# Substitutions in an antibody Fv against arsenate reductase

The target was arsenate reductase from Cysteiniphilum: MYRLYHNPRCSKSRAAFEFLTQNNYDVEVIEYLNTPLSQADILRISEKLTVAKHMLIRSGDDDFKALNINDVEKLSDSEIAEILVKTPKLMQRPILETTAKAAIARPLEDMIAILE

Starting Fv, numbered sequentially along each chain: VH: QVQLVQSGAEVVKPGASVKVSCKASGYTFTNYKIHWVRQAPGQGLEWIGSIMTALSKTNYAQKFQGRATLTVDTSISTAYMELSRLRSDDTAVYYCTRFANPSSREKDVWGKGTTVTVSS VL: DIVMTQTPLSLSVTPGQPASISCKSSQSLVNSLGNNILSWYLQKPGQSPQSLIYKASNRDSGVPDRFSGSGSGTDFTLKISRVEAEDVGVYYCGQSLKRTVTFGSGTKVEIK

Folding the sequences together gives this model.
């Protein structure tokens, strides 16, 4: 099972999609800005990451900075999920989810490493 | 134009190894898997394995596990298939291929094949 | 390994008549998305194989509409509505459901 959390306007997200199709992976594409993720979805993805879970947040975005969170690294899994449910544009992309693992494809090599 | 150009015919003795090359051109080599398929005379297609060229990640048919080795040299866009401990029933045409990508309307690309003859 | 069984092993077809080829797999070829990961290939005399159908029923780019694929799960069919001289060759089904690929034994199509 492969799911790609995708923003077609993002060049890195398009590169991830192209790589998956070029290597013949059958992937479900989730345009999460159009089809919002639930808190359960975000928690499930977070549990599968091998990197720090706060990396799911685009912390350099002005809308995130406006939240005045002093240390993004101290956010709990549930706090990260609440932020991303309320403000989907703050979710980092692209994200590949497999049955067992998830990776943020920044760089693309992190996504490639979890492909079978 | 997308091409896969394979090395020339080989005649080898039983017990030896053979290494067939497959040079890609006309596309970004590291973006696609390379598959290897063989065909014995008068027989059907038999998949040997594949390599994800970006990380050299391989998968093999169980029959070839331990005898086939797939590698790549990304600096020259070339894939290799090595088959060891050859026997007469390894006599076949060996193809490299890049499978079709329907989402971008890309057709499959096949090499012309490399004939390997195992002869005592 | 998933075993692929093709029938018939050969067909002799009058030009302009239909042809039908069966492919059966030892396991379901349905993936987690509900797609049947079954392809059809043609190898014309003296040539490398070429893809015709992907995901059981979708024609690859440039494939004439006289070729159609159908079926699901373990039972699949390739039909040629009107066989032409250029359709002569050996047809293979192939599965790529997981990490490995297996092919059927092939069906030789000839013009009589």
């Amino acid at each position: 099972m492969y799911r790609l959390y995708h923003n077609p306007r993002c060049s890195k997200s398009r590169a991830a999609f192209e790589f998956l199709t070029q290597n013949n992976y059958d992937v479900e594409v989730i345009e999460y800005l159009n089809t919002p993720l639930s808190q359960a979805d975000i928690l499930r993805i977070s549990e599968k990451l091998t990197v720090a879970k706060h990396m799911l947040i685009r912390s350099g975005d002005d809308d995130f900075k406006a939240l005045n969170i002093n240390d993004v690294e101290k956010l709990s899994d549930s706090e990260i999920a609440e932020i991303l449910v309320k403000t989907p544009k703050l979710m980092q992309r692209p994200i590949l989810e497999t049955t067992a693992k998830a990776a943020i494809a920044r760089p693309l090599e992190d996504m490639i490493a979890i492909l079978e | 134009q997308v091409q896969l150009v394979q090395s020339g015919a080989e005649v080898v003795k039983p017990g030896a190894s053979v290494k067939v090359s497959c040079k890609a051109s006309g596309y970004t080599f590291t973006n696609y898997k390379i598959h290897w398929v063989r065909q014995a005379p008068g027989q059907g297609l038999e998949w040997i394995g594949s390599i994800m060229t970006a990380l050299s990640k391989t998968n093999y048919a169980q029959k070839f596990q331990g005898r086939a080795t797939l590698t790549v040299d990304t600096s020259i866009s070339t894939a290799y298939m090595e088959l060891s401990r050859l026997r007469s029933d390894d006599t076949a045409v060996y193809y490299c291929t890049r499978f079709a990508n329907p989402s971008s309307r890309e057709k499959d690309v096949w090499g012309k094949g490399t004939t390997v003859t195992v002869s005592s | 390994d998933i075993v692929m069984t093709q029938t018939p092993l050969s067909l002799s077809v009058t030009p302009g008549q239909p042809a039908s080829i069966s492919c059966k797999s030892s396991q379901s070829l349905v993936n987690s998305l509900g797609n049947n990961i079954l392809s059809w290939y043609l190898q014309k005399p003296g040539q490398s194989p070429q893809s015709l159908i992907y995901k059981a029923s979708n024609r690859d780019s440039g494939v004439p509409d006289r070729f159609s694929g159908s079926g699901s799960g373990t039972d699949f069919t390739l039909k040629i509505s009107r066989v032409e001289a250029e359709d002569v060759g050996v047809y293979y089904c192939g599965q790529s459901l997981k990490r490995t690929v297996t092919f059927g034994s092939g069906t030789k199509v000839e013009i009589k």

All structures and binding outcomes described here came from computational prediction, and none was measured.

1. VL Leu33Lys, Asn35Arg and Ile37Lys changed CDR-L1. Leu33 had rested against target Asp26, Val27 and Glu28, while Asn35 hydrogen-bonded to Asp26 and Ile37 grazed it. Computed binding went down sharply, and the starting Fv remained the baseline. No reliable pose emerged, but nearby acidic residues were apparently not enough to make a cluster of positive charges favorable.

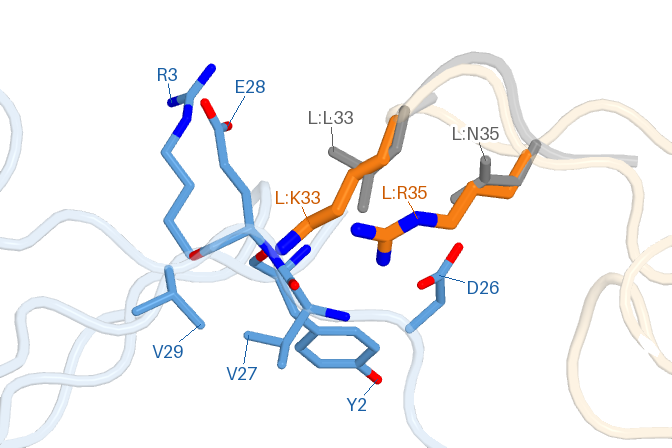
VL Leu33Lys and Asn35Arg on the baseline pose near target Asp26, Val27 and Glu28, with old side chains gray, new ones orange and target residues blue. In every panel, a dashed line is a polar contact in that particular model; some don't hold up in repeat predictions, and the text doesn't count them.

2. VH Met52Leu in CDR-H2 was paired with VL Arg99Tyr in CDR-L3. The methionine had contacted target Phe19, Tyr25 and Leu115, and the arginine target Glu116. This design ranked worse than the baseline and was dropped. Its placement was uncertain, so contacts could not explain the loss.

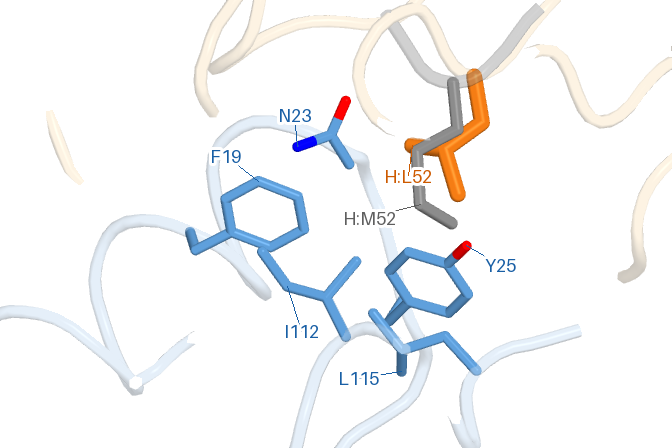
VH Met52Leu near target Phe19, Tyr25 and Leu115.

3. VL Ser32Asn and Leu33Ser replaced CDR-L1 residues that lay against target Met1 and the Asp26 to Glu28 stretch, respectively. The result was a poorer predicted binder, leaving the baseline unchanged. There was no dependable pose, though serine may have been too small and polar to cover the surface that leucine had.

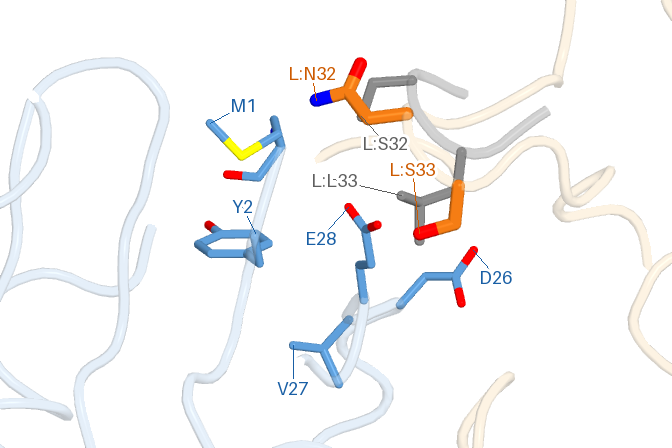
VL Ser32Asn and Leu33Ser on the baseline pose near target Met1, Asp26 and Glu28.

4. VH Ser103Ala in CDR-H3 came with VL Leu33Ile. The serine had touched and hydrogen-bonded to target Thr21, and the leucine had covered target Asp26, Val27 and Glu28. Predicted affinity was higher, and this design became the baseline. Ala103 still touched Thr21 without the hydrogen bond, Ile33 kept leucine's partners, and VL Ile37 settled against Asp26. The hydroxyl therefore seemed dispensable, perhaps because a surface hydrogen bond gains little over bonding to water. Neither substitution was tested alone.

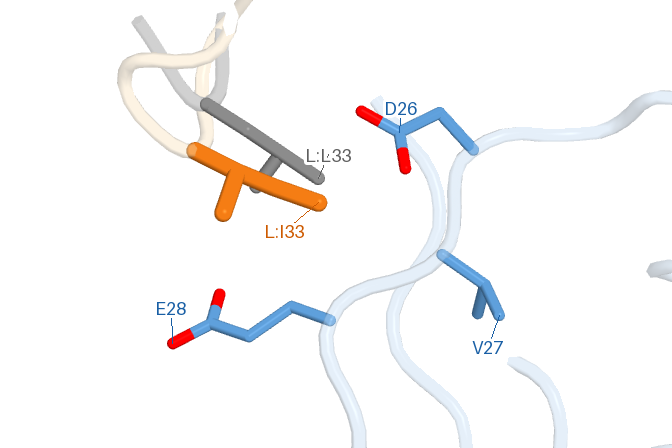
VL Leu33Ile beside target Asp26, Val27 and Glu28.

5. VH Tyr32Thr, Met52His and Leu55Val spanned CDR-H1 and CDR-H2. Tyr32 had leaned on and hydrogen-bonded to target Gln22, Met52 had met target Phe19 and Leu115, and Leu55 target Ile112. The design was predicted to bind far worse than the baseline and was discarded. Its pose was unresolved, but shortening two side chains and putting polar histidine on a hydrophobic patch could have weakened packing.

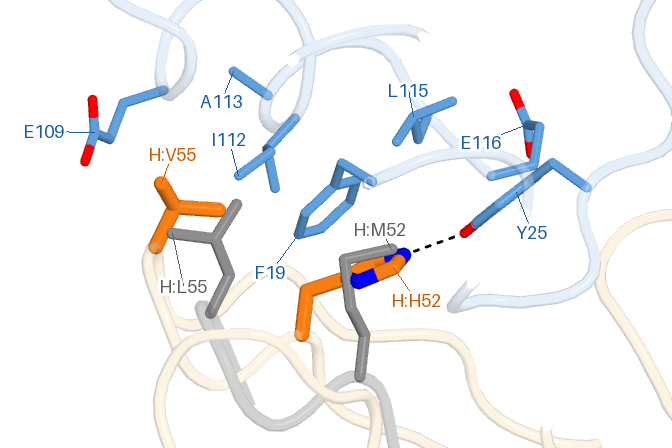
VH Met52His and Leu55Val near target Phe19, Ile112 and Leu115.

6. VH Asn31Gln, Leu55Ile and Asn101Leu altered all three VH loops. The Asn31 backbone had bonded to target Asn23, Leu55 had touched target Ile112, and Asn101 target Thr21 and Gln22. The combination ranked far worse, so the baseline stood. Gln31 kept the backbone bond and Ile55 reached target Glu109, Ile112 and Ala113, but Leu101 only brushed target Gln22 and Asn24. VH Lys33 gave up its packing against target Asn23 and Tyr25 and bonded to the backbone of target Glu116, while VH Ala54 lost target Phe19. New contacts near the target's C-terminus apparently did not repay those lost around Asn23.

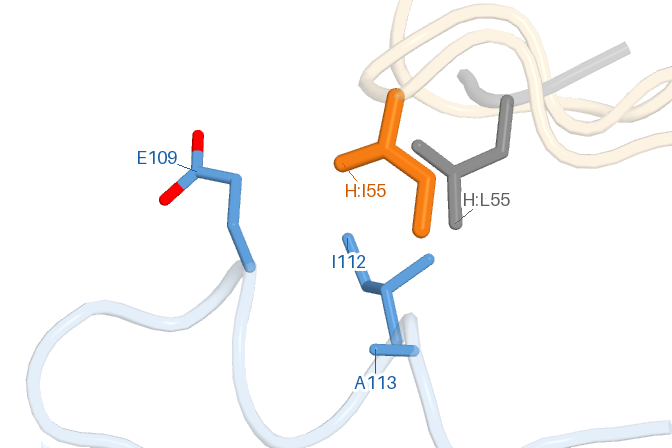
VH Leu55Ile with target Glu109, Ile112 and Ala113.

7. VH Tyr32Phe and Phe99Leu were combined with VL Asn35Ser. Tyr32 and Asn35 had hydrogen-bonded to target Gln22 and Asp26, respectively, while Phe99 in CDR-H3 skimmed target Asn24. Predicted affinity was much lower than the baseline's, and nothing was kept. No trustworthy pose was found. Lost hydrogen bonds were a plausible cause, since phenylalanine lacks tyrosine's hydroxyl and serine has less reach than asparagine.

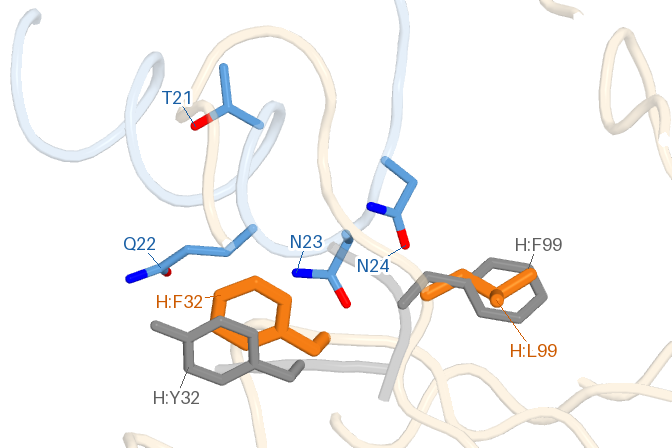
VH Tyr32Phe and Phe99Leu on the baseline pose near target Gln22 and Asn24.

8. VH Tyr32Asn, Met52Phe and Leu55Tyr replaced the side chains facing target Gln22 and the patch of target Phe19, Leu115 and Ile112. Computed binding went down steeply, and the baseline was retained. The complex could not be placed with confidence. Aromatic rings are bulkier and stiffer than methionine or leucine and may have fitted the patch badly, although losing Tyr32 could also have mattered.

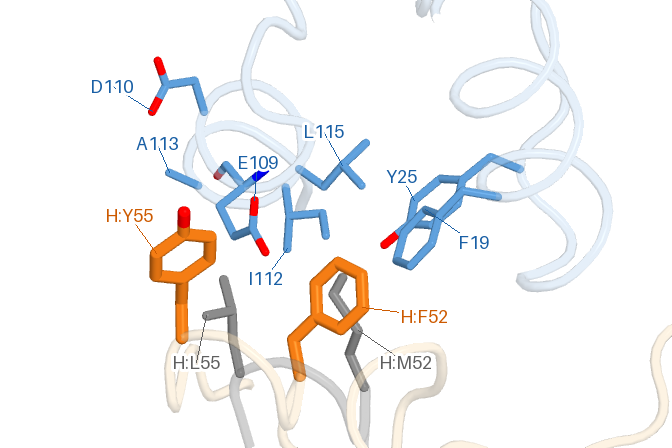
VH Met52Phe and Leu55Tyr near target Phe19, Ile112 and Leu115.

9. VH Lys33Gly in CDR-H1 accompanied VH Ala100Ser in CDR-H3. The old residues had bonded through their backbones to target Asn23 and Asn24, respectively, and Lys33 also lay against Asn23 and target Tyr25. This was a much poorer predicted binder than the baseline and was set aside. No clear pose resulted, but glycine would remove side-chain packing and might loosen the loop.

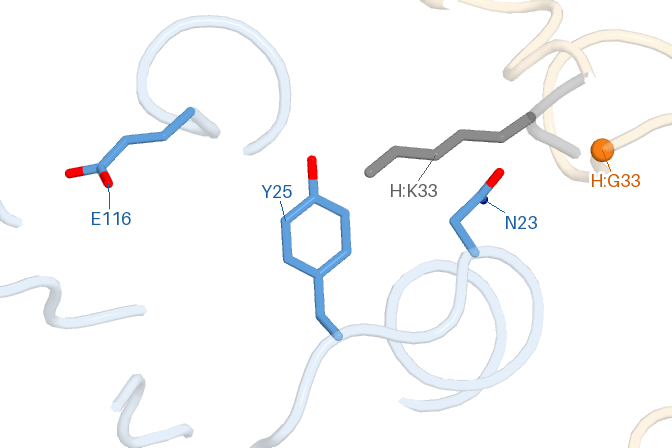
VH Lys33Gly near target Asn23, Tyr25 and Glu116.

10. VH Asn31Asp, Lys33Arg and Met52Leu were introduced together. Asn31 and Lys33 had used their backbones to bond to target Asn23, Lys33 had also touched target Tyr25, and Met52 target Phe19 and Leu115. The design was predicted to bind better and became the baseline. In a shifted pose, the Asp31 backbone bonded to target Gln22 and Asn23, Arg33 added hydrogen bonds to Tyr25 and the Asn23 backbone, and Leu52 touched Phe19, Asn23 and Leu115. VH His35 gained a bond to target Asn24, and VH Asn101 to target Glu18 and Thr21, while VH Tyr32 and Lys57 lost theirs. Arginine's ability to donate several hydrogen bonds may have suited this polar segment, but its contribution was not isolated.

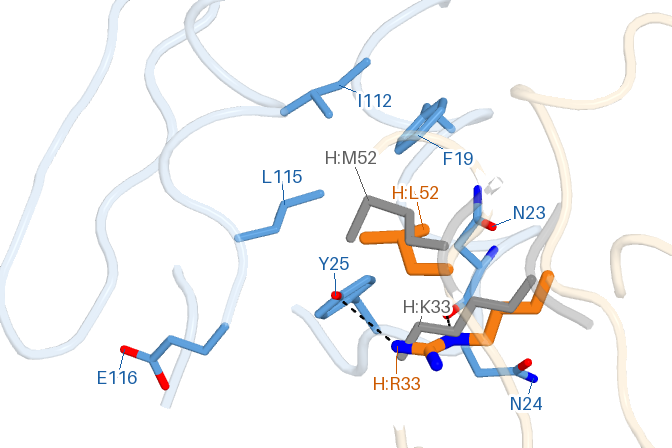
VH Lys33Arg and Met52Leu with target Phe19, Asn23, Tyr25 and Leu115.

11. VH Asp31Leu and Ala54Ser were joined by VL Arg99His. The Asp31 backbone had bonded to target Gln22 and Asn23, Ala54 in CDR-H2 had grazed target Phe19 and Ile112, and Arg99 now rested on target Asn24 and Tyr25. The design ranked far below the baseline and was dropped. With no reliable pose, the cause stayed open, though histidine may have lacked arginine's reach.

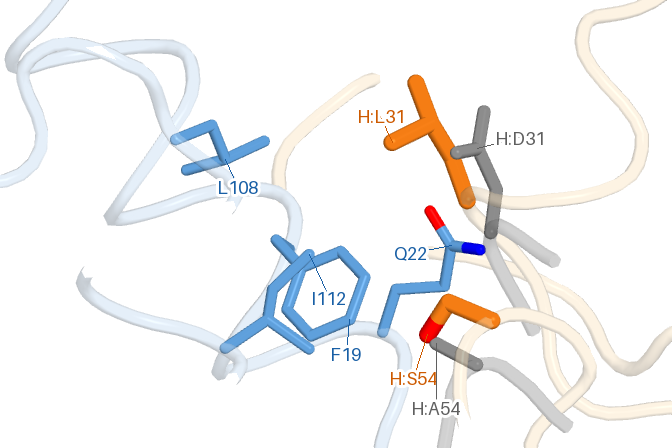
VH Asp31Leu and Ala54Ser near target Phe19, Gln22 and Ile112.

12. VH Arg33Leu came with VL Ser96Asn and Arg99Asn in CDR-L3. Arg33 had hydrogen-bonded to target Asn23 and Tyr25, Ser96 had just reached target Asn24, and Arg99 had contacted Asn24 and Tyr25. Predicted affinity was far lower, and the baseline held. The pose was uncertain, but leucine's side chain cannot form hydrogen bonds, which probably contributed.

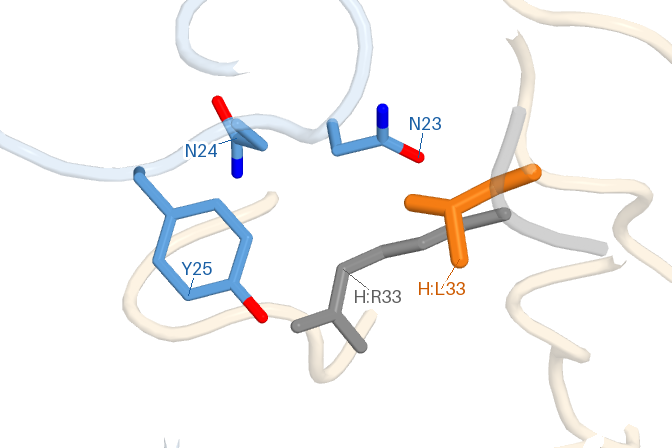
VH Arg33Leu beside target Asn23, Asn24 and Tyr25.

13. VH Arg33Trp was combined with VL Ser32Leu and Lys98His. Arg33 had engaged target Asn23 through Tyr25. Ser32 had hydrogen-bonded to target Asp26 and touched target Glu28, and Lys98 in CDR-L3 had formed a salt bridge with Asp26. Computed binding fell well below the baseline, and the design was discarded. No pose was convincing, but leucine and a mostly neutral histidine would be expected to leave the Asp26 carboxylate short of partners.

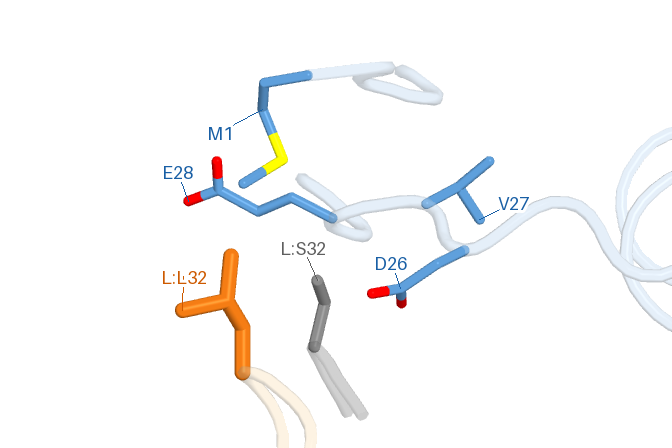
VL Ser32Leu on the baseline pose near target Asp26 and Glu28.

14. VH Asp31Leu and VL Arg99Tyr replaced the residue whose backbone bonded to target Gln22 and Asn23 and the one lying against target Asn24 and Tyr25. The pair made a far poorer predicted binder, so the baseline stayed. No firm contacts were available to explain this. Leucine could in principle keep backbone bonds, so lost polarity or altered shape at either site might have been responsible.

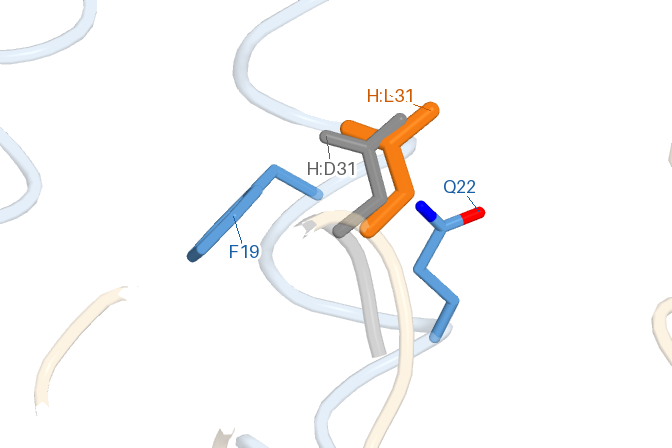
VH Asp31Leu on the baseline pose near target Phe19 and Gln22.

15. VH Lys57Asn in CDR-H2 accompanied VL Ser32Asn and Arg99Phe. Lys57 had touched target Glu116, Ser32 target Asp26 and Glu28, and Arg99 target Asn24 and Tyr25. This design ranked far worse than the baseline and was not kept. Its pose was unresolved, but removing two positive charges near acidic target residues may have been costly.

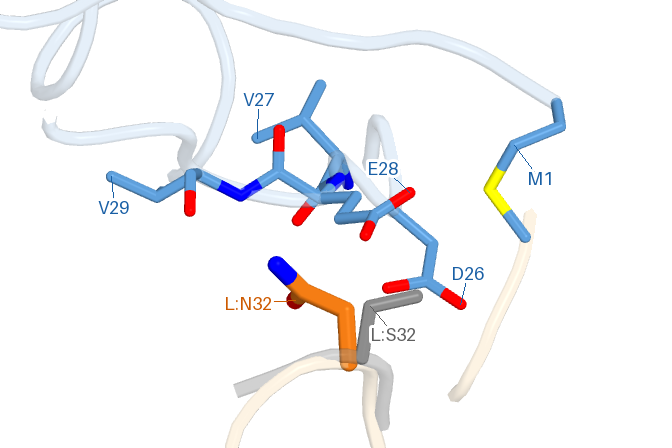
VL Ser32Asn on the baseline pose near target Asp26, Val27 and Glu28.

16. VH Ala54Val and Phe99Ile came with VL Lys98Arg. Ala54 had only brushed target Phe19 and Ile112, Phe99 had no stable target contact, and Lys98 had made the salt bridge to target Asp26. Computed binding went up, making this the baseline. Val54 packed against Ile112, the Ile99 backbone bonded to target Asn24, and Arg98 kept the salt bridge while adding packing against Asp26. VH Lys57 regained its bond to the backbone of target Leu115, although VH Arg33 and Leu52 lost some packing. Slightly larger side chains of similar chemistry may have filled gaps at VH 54 and VL 98, but no single substitution could be credited.

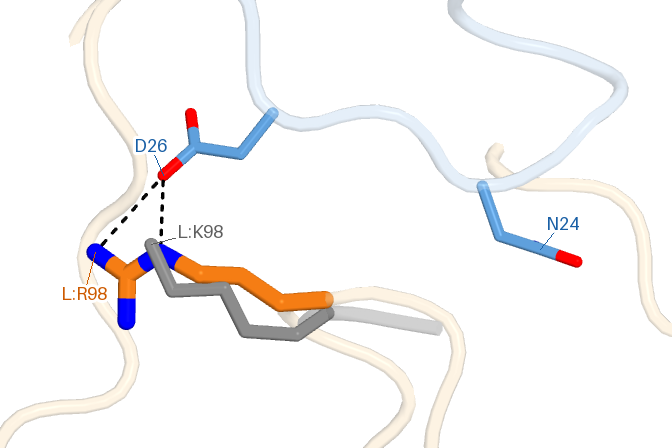
VL Lys98Arg with target Asn24 and Asp26.

Design 16 was the best overall and was predicted to bind far better than the start, with a confidently modelled interface. It carried VH Asn31Asp, Lys33Arg, Met52Leu, Ala54Val, Phe99Ile and Ser103Ala, plus VL Leu33Ile and Lys98Arg.

Final sequence: VH: QVQLVQSGAEVVKPGASVKVSCKASGYTFTDYRIHWVRQAPGQGLEWIGSILTVLSKTNYAQKFQGRATLTVDTSISTAYMELSRLRSDDTAVYYCTRIANPASREKDVWGKGTTVTVSS VL: DIVMTQTPLSLSVTPGQPASISCKSSQSLVNSIGNNILSWYLQKPGQSPQSLIYKASNRDSGVPDRFSGSGSGTDFTLKISRVEAEDVGVYYCGQSLRRTVTFGSGTKVEIK

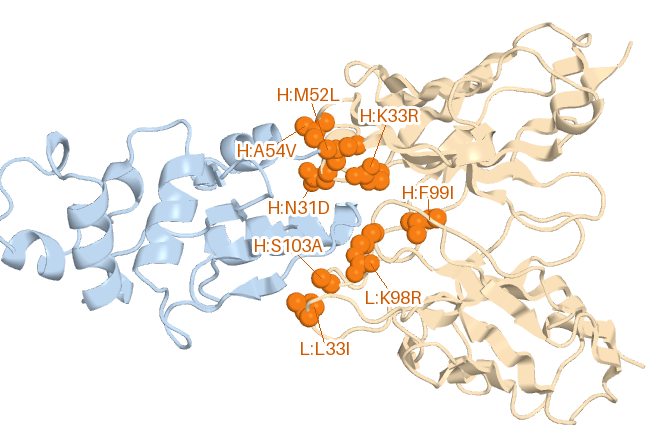
The final complex, with the target pale blue, the Fv pale orange and side chains that differ from the start as orange spheres.

The predictions favored a hydrogen-bond network around target Gln22 to Asp26. VH Arg33 and His35 supplied side-chain bonds, supported by the backbones of VH 31, 33 and 99 and VL 99. Target Asp26 was best served by a small hydroxyl side chain at VL 32 and a positive one at VL 98, while the long VL Arg99 reached target Tyr25 and Glu116. VH Tyr32 covered target Gln22.

Around that network, the predictions favored aliphatic side chains: VH Leu52, Val54 and Leu55 over target Ile112 and Leu115, VH Ala103 against target Phe17 and Thr21, and VL Ile33 against target Phe17 and Val29. They disfavored designs with rings at VH 52 or 55, glycine or hydrophobic residues at VH 33, leucine at VH 31, clustered positive charges in CDR-L1, or replacements of VH Tyr32, VL Ser32 or VL Arg99. Because substitutions always came in groups, these preferences were inferred from combinations.